Our target is an Hpt domain-containing protein from Aeromonas, and this sequence may be just one domain of it: GISWLTLFGDEEVARSMAREYLEANRQDGEDMMLALARQDTQALVETAHRIKGAARMVGQQALATEAAQLEAAARLKQLDRLDELGQTVQALMDAIRGEMELWLDE

The site lies on its helices, where a hydrophobic patch sits beside charged and polar side chains. We approach it with a nanobody, numbered sequentially along its chain: QVQLVESGGGLVQAGGSLRLSCAASRSSLIFYTMGWYRQAPGKQRELVADIDALGYIDYADSVKGRFTIARDNAKNTAYLQMNSLKPEDTAVYYCNAWSFSGPGSDLWGQGTQVTVSS

Predicted complex (target, then binder):
Amino acid sequence: GISWLTLFGDEEVARSMAREYLEANRQDGEDMMLALARQDTQALVETAHRIKGAARMVGQQALATEAAQLEAAARLKQLDRLDELGQTVQALMDAIRGEMELWLDE
Amino acid sequence: QVQLVESGGGLVQAGGSLRLSCAASRSSLIFYTMGWYRQAPGKQRELVADIDALGYIDYADSVKGRFTIARDNAKNTAYLQMNSLKPEDTAVYYCNAWSFSGPGSDLWGQGTQVTVSS
Repeated sequence: GISWLTLFGDEEVARSMAREYLEANRQDGEDMMLALARQDTQALVETAHRIKGAARMVGQQALATEAAQLEAAARLKQLDRLDELGQTVQALMDAIRGEMELWLDE
Repeated sequence: QVQLVESGGGLVQAGGSLRLSCAASRSSLIFYTMGWYRQAPGKQRELVADIDALGYIDYADSVKGRFTIARDNAKNTAYLQMNSLKPEDTAVYYCNAWSFSGPGSDLWGQGTQVTVSS
């Protein structure tokens, strides 16, 4: 993964940002999965947009790319694509969260 | 408490231009994504444009090439230049600032009416 120390320049700042990102990541994942279950495409657009933005801020390009695809599909109401895209986004969010949790425990 | 102070808007003929401004009143929003959503009567709100702390910009397809978003971090302000306005652009425009970090995760302005007459 990308070094959060390099991204933010100070270890205490990086750890604080990482903890805030972890909480946002968890909440956004829950919101995304709820919106998927309800087929709420407007909520998916808004949630995917935020997942994309947060991912860019923490240097997670793959997640940002997949969240952008989910956002676009939801905006176009391409219902047949949303579950697969959502699963891909969730898997990336889980992997990032796990990596970050291990780093914070060091 | 951080407040977003909006200005601009109004009534304009099709083909005209307007410029919206959105300034944070008390705190730096340097790590926030700033932008505008709009909502016409009976429709769901939609993202118009936003710009994140890294300068990455998103536009709705319907406004690309006509609208330009910019931010001035020294003034804690975002600007939306709206050119070649169409009646379809008529809506209330809401400034939004959001971040995963910092005070308040989601801030909204009061809304500014934009009306484009044919």

At the outset, binder F100 in CDR3 nestles among target M17, E20, Y21, A54, M57 and V58, while binder W98 lies against target R50 and G53. CDR2 meets target H49, K52, R56 and M57, and the framework reaches target Q42 and E46.

Every structure and binding effect we discuss is computed from modelled interfaces, and none is measured. Each variant mutates the best nanobody so far, which we call the parent.

## Variant 1: positions 52, 100 and 101

We begin with D52->E, F100->Y and S101->T, which together are expected to weaken the complex greatly. In the parent, binder D52 grazes target R56, F100 fills the hydrophobic patch, and S101 rests on target M17 and E20. The variant has no reliable placement, and we cannot yet separate the mutations.

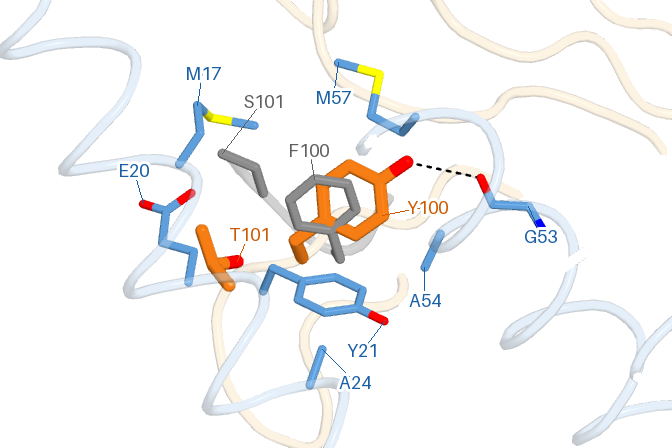
F100->Y and S101->T near target M17, Y21 and M57, with old side chains gray, new ones orange and target residues blue. In every panel, a dashed line is a polar contact in that particular model; the text counts only contacts that most of the models share.

## Variant 2: position 100

With F100->Y alone, the binder is expected to bind far less tightly. Again the model cannot place it with confidence. Tyrosine adds only a hydroxyl, so we might infer that the largely nonpolar surroundings offer that group too little room or no partner. This mutation could account for the previous result by itself.

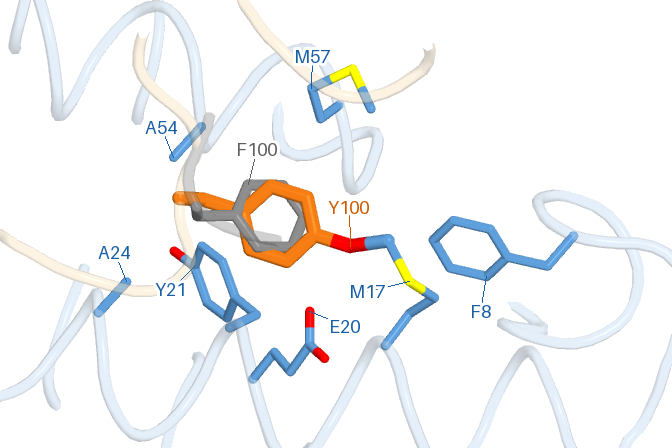
F100->Y beside target M17, Y21, A54 and M57.

## Variant 3: positions 31 and 50

With F31->K in CDR1 and D50->N in CDR2, predicted binding is much worse. Binder F31 brushes target M57 in the parent, and binder D50 hydrogen-bonds to target H49. Either a charge near the methionine or a lost charge near the histidine could be costly, but no dependable pose emerges to tell us.

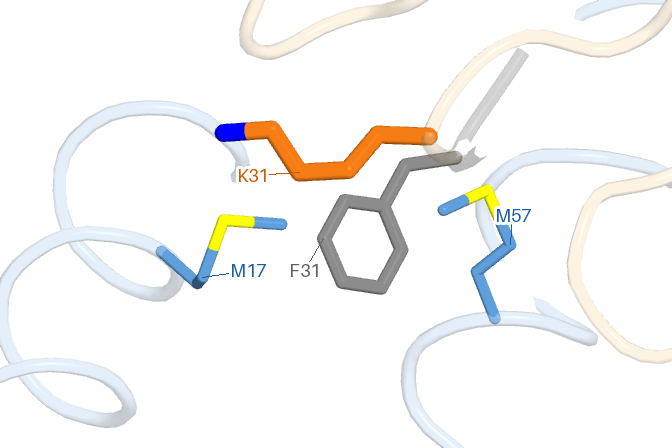
F31->K beside target M17 and M57.

## Variant 4: positions 102 and 103

Carrying G102->K and P103->R, the modelled complex appears about as stable as the parent's. Binder G102 only skims target E20, and P103 has no lasting partner. Neither new side chain finds one, so positive charge here seems to gain nothing despite the nearby glutamate. We keep the parent.

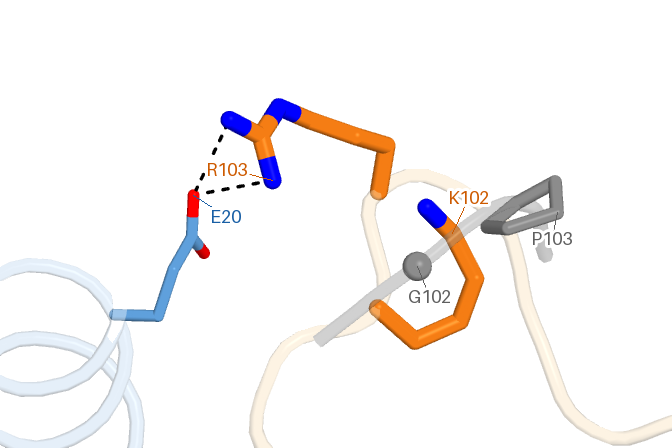
G102->K and P103->R near target E20, with the old binder laid onto the new pose.

## Variant 5: positions 96, 101 and 106

Together, the CDR3 mutations N96->I, S101->G and D106->G are expected to weaken the complex severely. They remove binder D106's salt bridge to target R50, the serine side chain facing target M17 and E20, and an asparagine that grazes R50. The glycines may also loosen the loop, though the new pose is too uncertain to interpret.

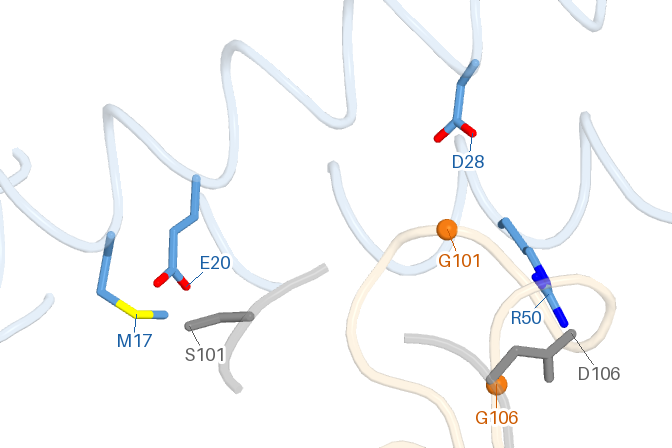
S101->G and D106->G near target M17, E20 and R50, with the variant laid onto the earlier design's pose.

## Variant 6: positions 100, 101 and 106

With F100->G, S101->T and D106->R, we expect far looser binding. Glycine takes the ring out of the hydrophobic patch, and arginine puts a like charge where the binder had paired with target R50. Both are plausible causes, but the model offers no trustworthy arrangement to check.

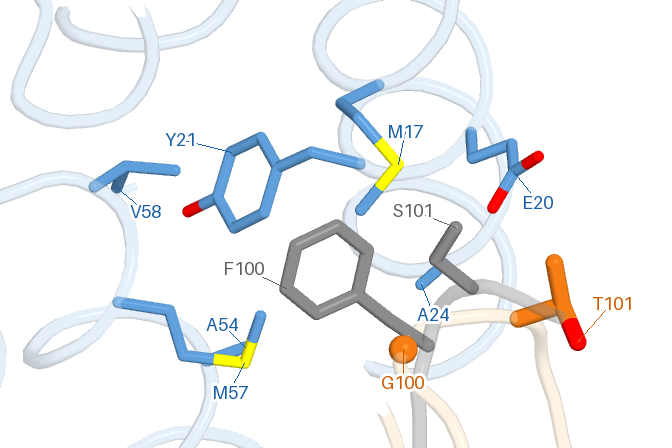
F100->G and S101->T beside target M17, E20, Y21 and M57.

## Variant 7: positions 56 and 100

With Y56->W and F100->W in place, the model predicts much poorer binding. Binder W56 leans on target R56, as the tyrosine did. Binder W100 stays in the patch, gaining target F8 and losing E20. These contacts do not explain so large a drop; the bigger ring may fit awkwardly, but neither mutation is tested alone.

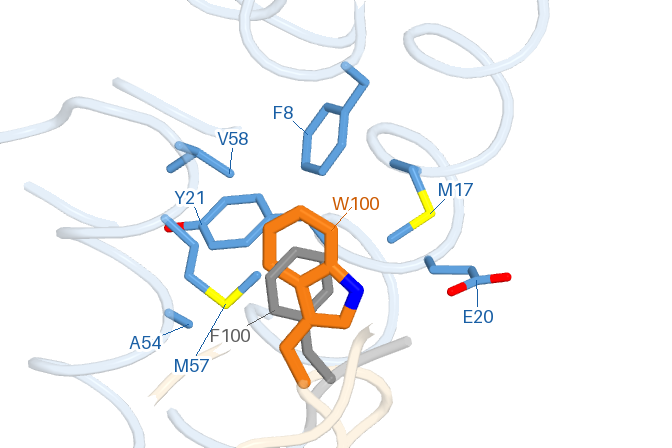
F100->W among target F8, M17, Y21, M57 and V58.

## Variant 8: positions 31, 98 and 100

Carrying F31->Y, W98->E and F100->V, the complex appears far less stable in the prediction, and its geometry is unresolved. Binder F31, which skims target M57, gains a hydroxyl, and the rings at 98 and 100 disappear. Glutamate could in principle pair with target R50, but it cannot cover R50 and G53 as tryptophan does.

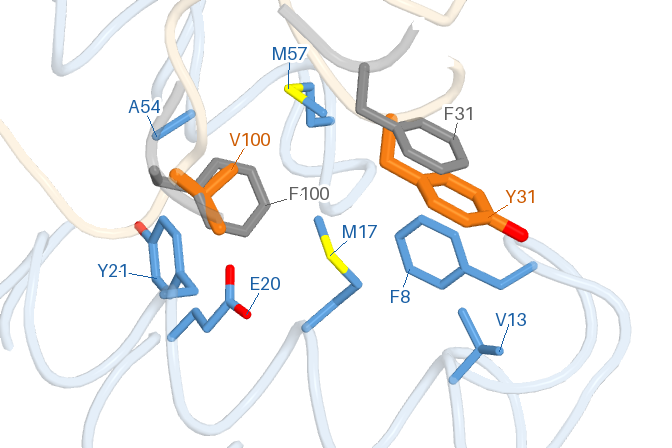
F100->V and F31->Y near target F8, M17, Y21 and M57.

## Variant 9: position 101

On its own, S101->G is expected to weaken the complex. Where the binder's serine sits against target M17 and E20, glycine only brushes E20 and A24. A side chain here probably helps by supplying contact or restraining the loop.

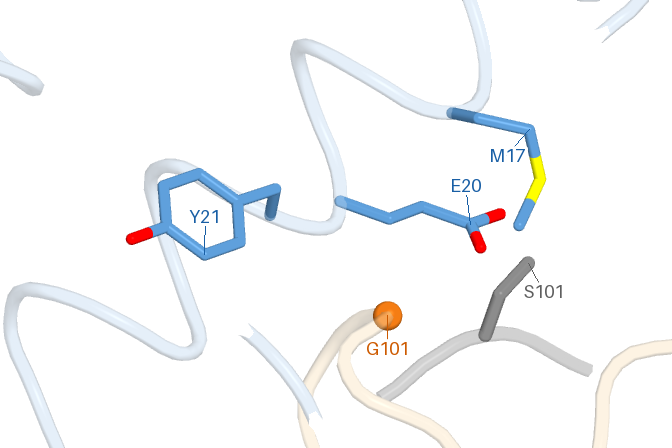
S101->G near target M17, E20 and Y21.

## Variant 10: position 100

With F100->L, the binder is expected to bind much less tightly. Leucine keeps most of the ring's contacts but misses target V58. Binder A53 also loses target M57, and binder S101 loses target E20. Hydrophobicity alone seems insufficient: phenylalanine's size and flat shape may seat the neighbouring residues too.

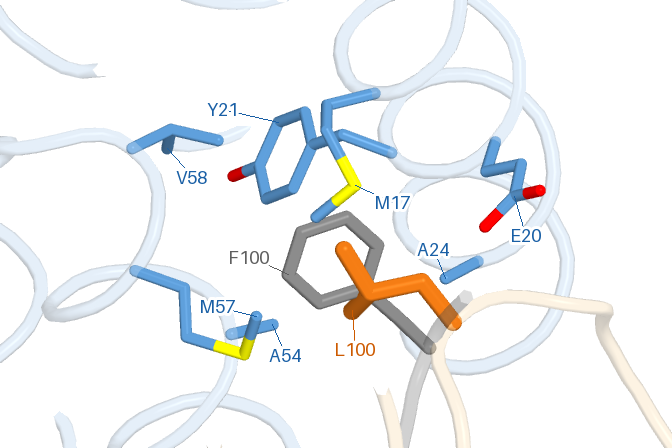
F100->L among target M17, Y21, A54, M57 and V58.

## Variant 11: positions 56, 101 and 103

With Y56->H, S101->T and P103->Y, predicted binding improves. Binder H56 keeps the contact with target R56, and T101 keeps target M17 and E20. Where proline made no steady contact, binder Y103 lies against target A24 and Q27 and hydrogen-bonds to Q27. Binder D52 also settles against target M57. The tyrosine is a tempting explanation, though this variant does not isolate it. All three mutations go into the new parent.

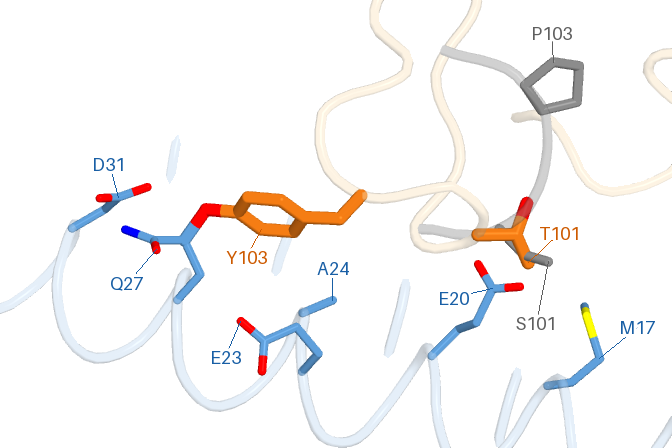
S101->T and P103->Y beside target M17, E20, A24 and Q27.

## Variant 12: positions 54 and 103

Carrying L54->F and Y103->F, the modelled complex appears less stable than the parent's. Binder F54 holds target M57 but loses L7. Binder F103, lacking the hydroxyl, gives up both the hydrogen bond and the packing. Elsewhere, binder F31 gains target M57, while binder R45 loses its salt bridge to target E46. The hydroxyl may anchor the ring, but either mutation could be responsible.

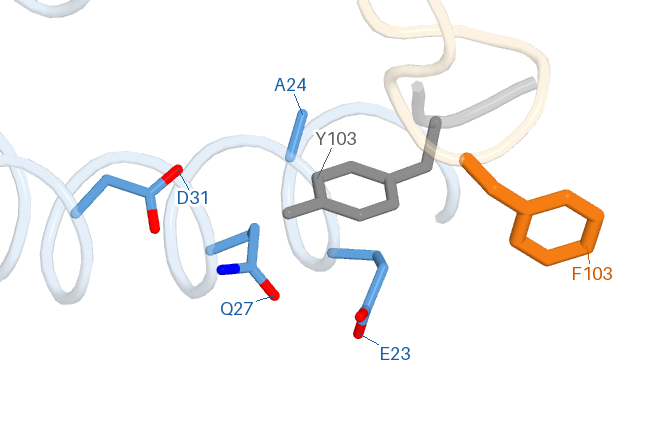
Y103->F near target A24, Q27 and D31.

## Variant 13: position 103

The reversion Y103->P is expected to weaken the complex. The binder's contacts from this position to target A24 and Q27 vanish, hydrogen bond included. Because nothing else is mutated, we now have direct support for the tyrosine's contribution, and we keep it.

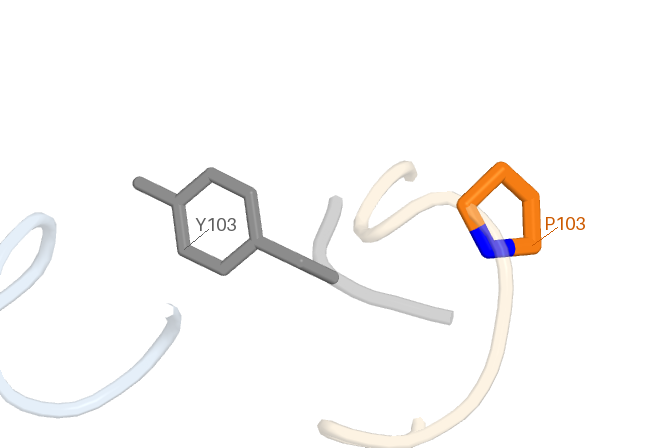
Y103->P, with the old binder laid onto the new pose and no target residue close enough to draw.

## Variant 14: position 99

With S99->H in CDR3, the binder is expected to bind more tightly. Serine has no steady partner, and histidine only grazes target M17, but the neighbours shift. Binder F100 trades target Y21 for W4. Binder T101 picks up Y21 and a hydrogen bond to target E20, while binder G102 loses its backbone bond to E20. The benefit may therefore come from reseating the loop. This becomes the parent.

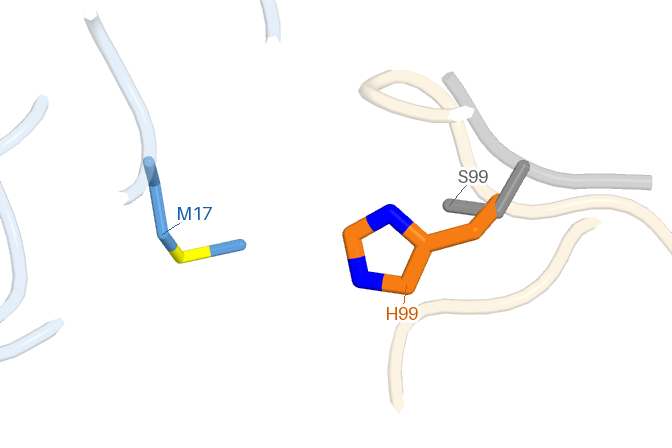
S99->H beside target M17.

## Variant 15: positions 101 and 102

With T101->A and G102->Y, the model favors the variant over its parent. Binder A101 keeps target M17 and Y21 but gives up E20 and its hydrogen bond. Binder Y102 covers target M17 and E20, replacing a glycine whose backbone bonded to target R50. The added packing plausibly outweighs the lost bonds, although we cannot divide the credit. Both mutations are carried forward.

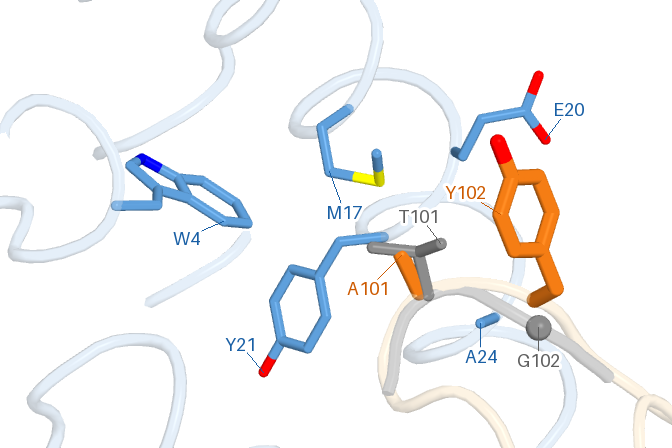
T101->A and G102->Y beside target M17, E20 and Y21.

## Variant 16: position 52

Carrying D52->Y in CDR2, the computed complex appears far less stable. The binder's aspartate sits against target M57, and with tyrosine no convincing pose is found. The ring may crowd the helix, or the negative charge may matter near target R56.

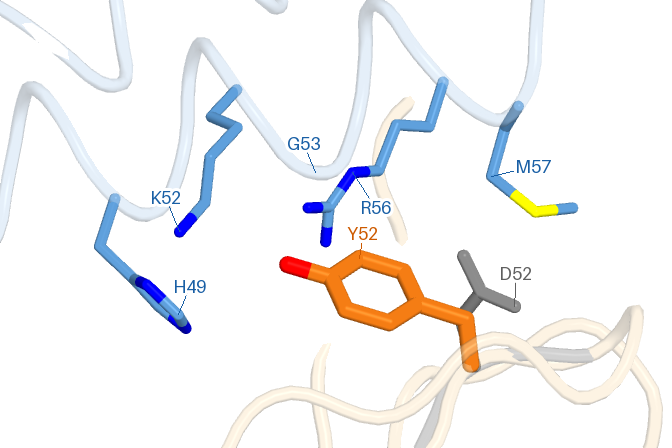
D52->Y near target G53, R56 and M57, with the variant laid onto the earlier design's pose.

## Variant 17: positions 31 and 56

Together, F31->L and H56->N are expected to leave the complex about as strong as before. Binder L31 retains the phenylalanine's contact with target F8 and adds M17, while binder N56 still meets target R56. Both positions seem to tolerate these smaller residues, unless their effects cancel. The parent stays.

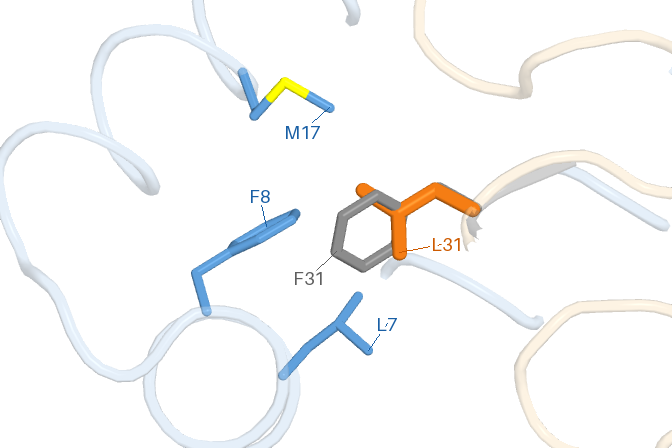
F31->L near target L7, F8 and M17.

## Variant 18: positions 52 and 99

With D52->I and H99->I, we expect much weaker binding. In the parent, binder D52 and H99 rest against target M57 and M17, respectively. Isoleucine might seem a natural partner for methionine, yet the model cannot settle on a pose. Every variant replacing D52 has fared badly, though only the tyrosine was tested alone.

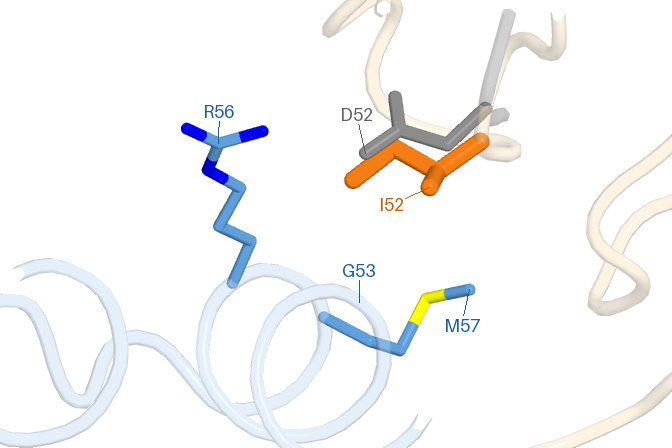
D52->I near target G53, R56 and M57.

## What the predictions favor

The best design overall is variant 15: QVQLVESGGGLVQAGGSLRLSCAASRSSLIFYTMGWYRQAPGKQRELVADIDALGHIDYADSVKGRFTIARDNAKNTAYLQMNSLKPEDTAVYYCNAWHFAYYGSDLWGQGTQVTVSS

It differs from the start by Y56->H, S99->H, S101->A, G102->Y and P103->Y. It is predicted to bind far better, with a confidently modelled interface.

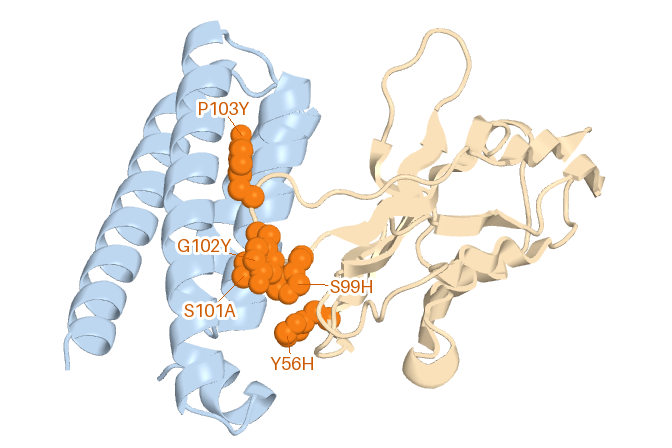
The final complex, with the target pale blue, the binder pale orange and side chains that differ from the start as orange spheres.

So what does this target want? The predictions favor phenylalanine at binder position 100, here against target W4, A54, M57 and V58. Around it, they favor histidine at 99, a small side chain at 101 and tyrosine at 102, all meeting target M17. Tyrosine at binder 103 extends the interface to target A24 and Q27, and in this design hydrogen-bonds to target D31.

The favored designs also keep binder W98 and D106 against target R50, D50 bonded to target H49, D58 paired with target K52 and R56, and R45 paired with target E46. Binder D52 and L54 stay against target M57. Most of these are never mutated alone, so their individual worth is less certain. Binder positions 31 and 56 appear more forgiving.

The predictions argue against replacing binder F100, even with tyrosine or leucine, and against glycine at 101, proline at 103 or a bulky ring at 52. Positive charges at 102 and 103 bring no expected gain.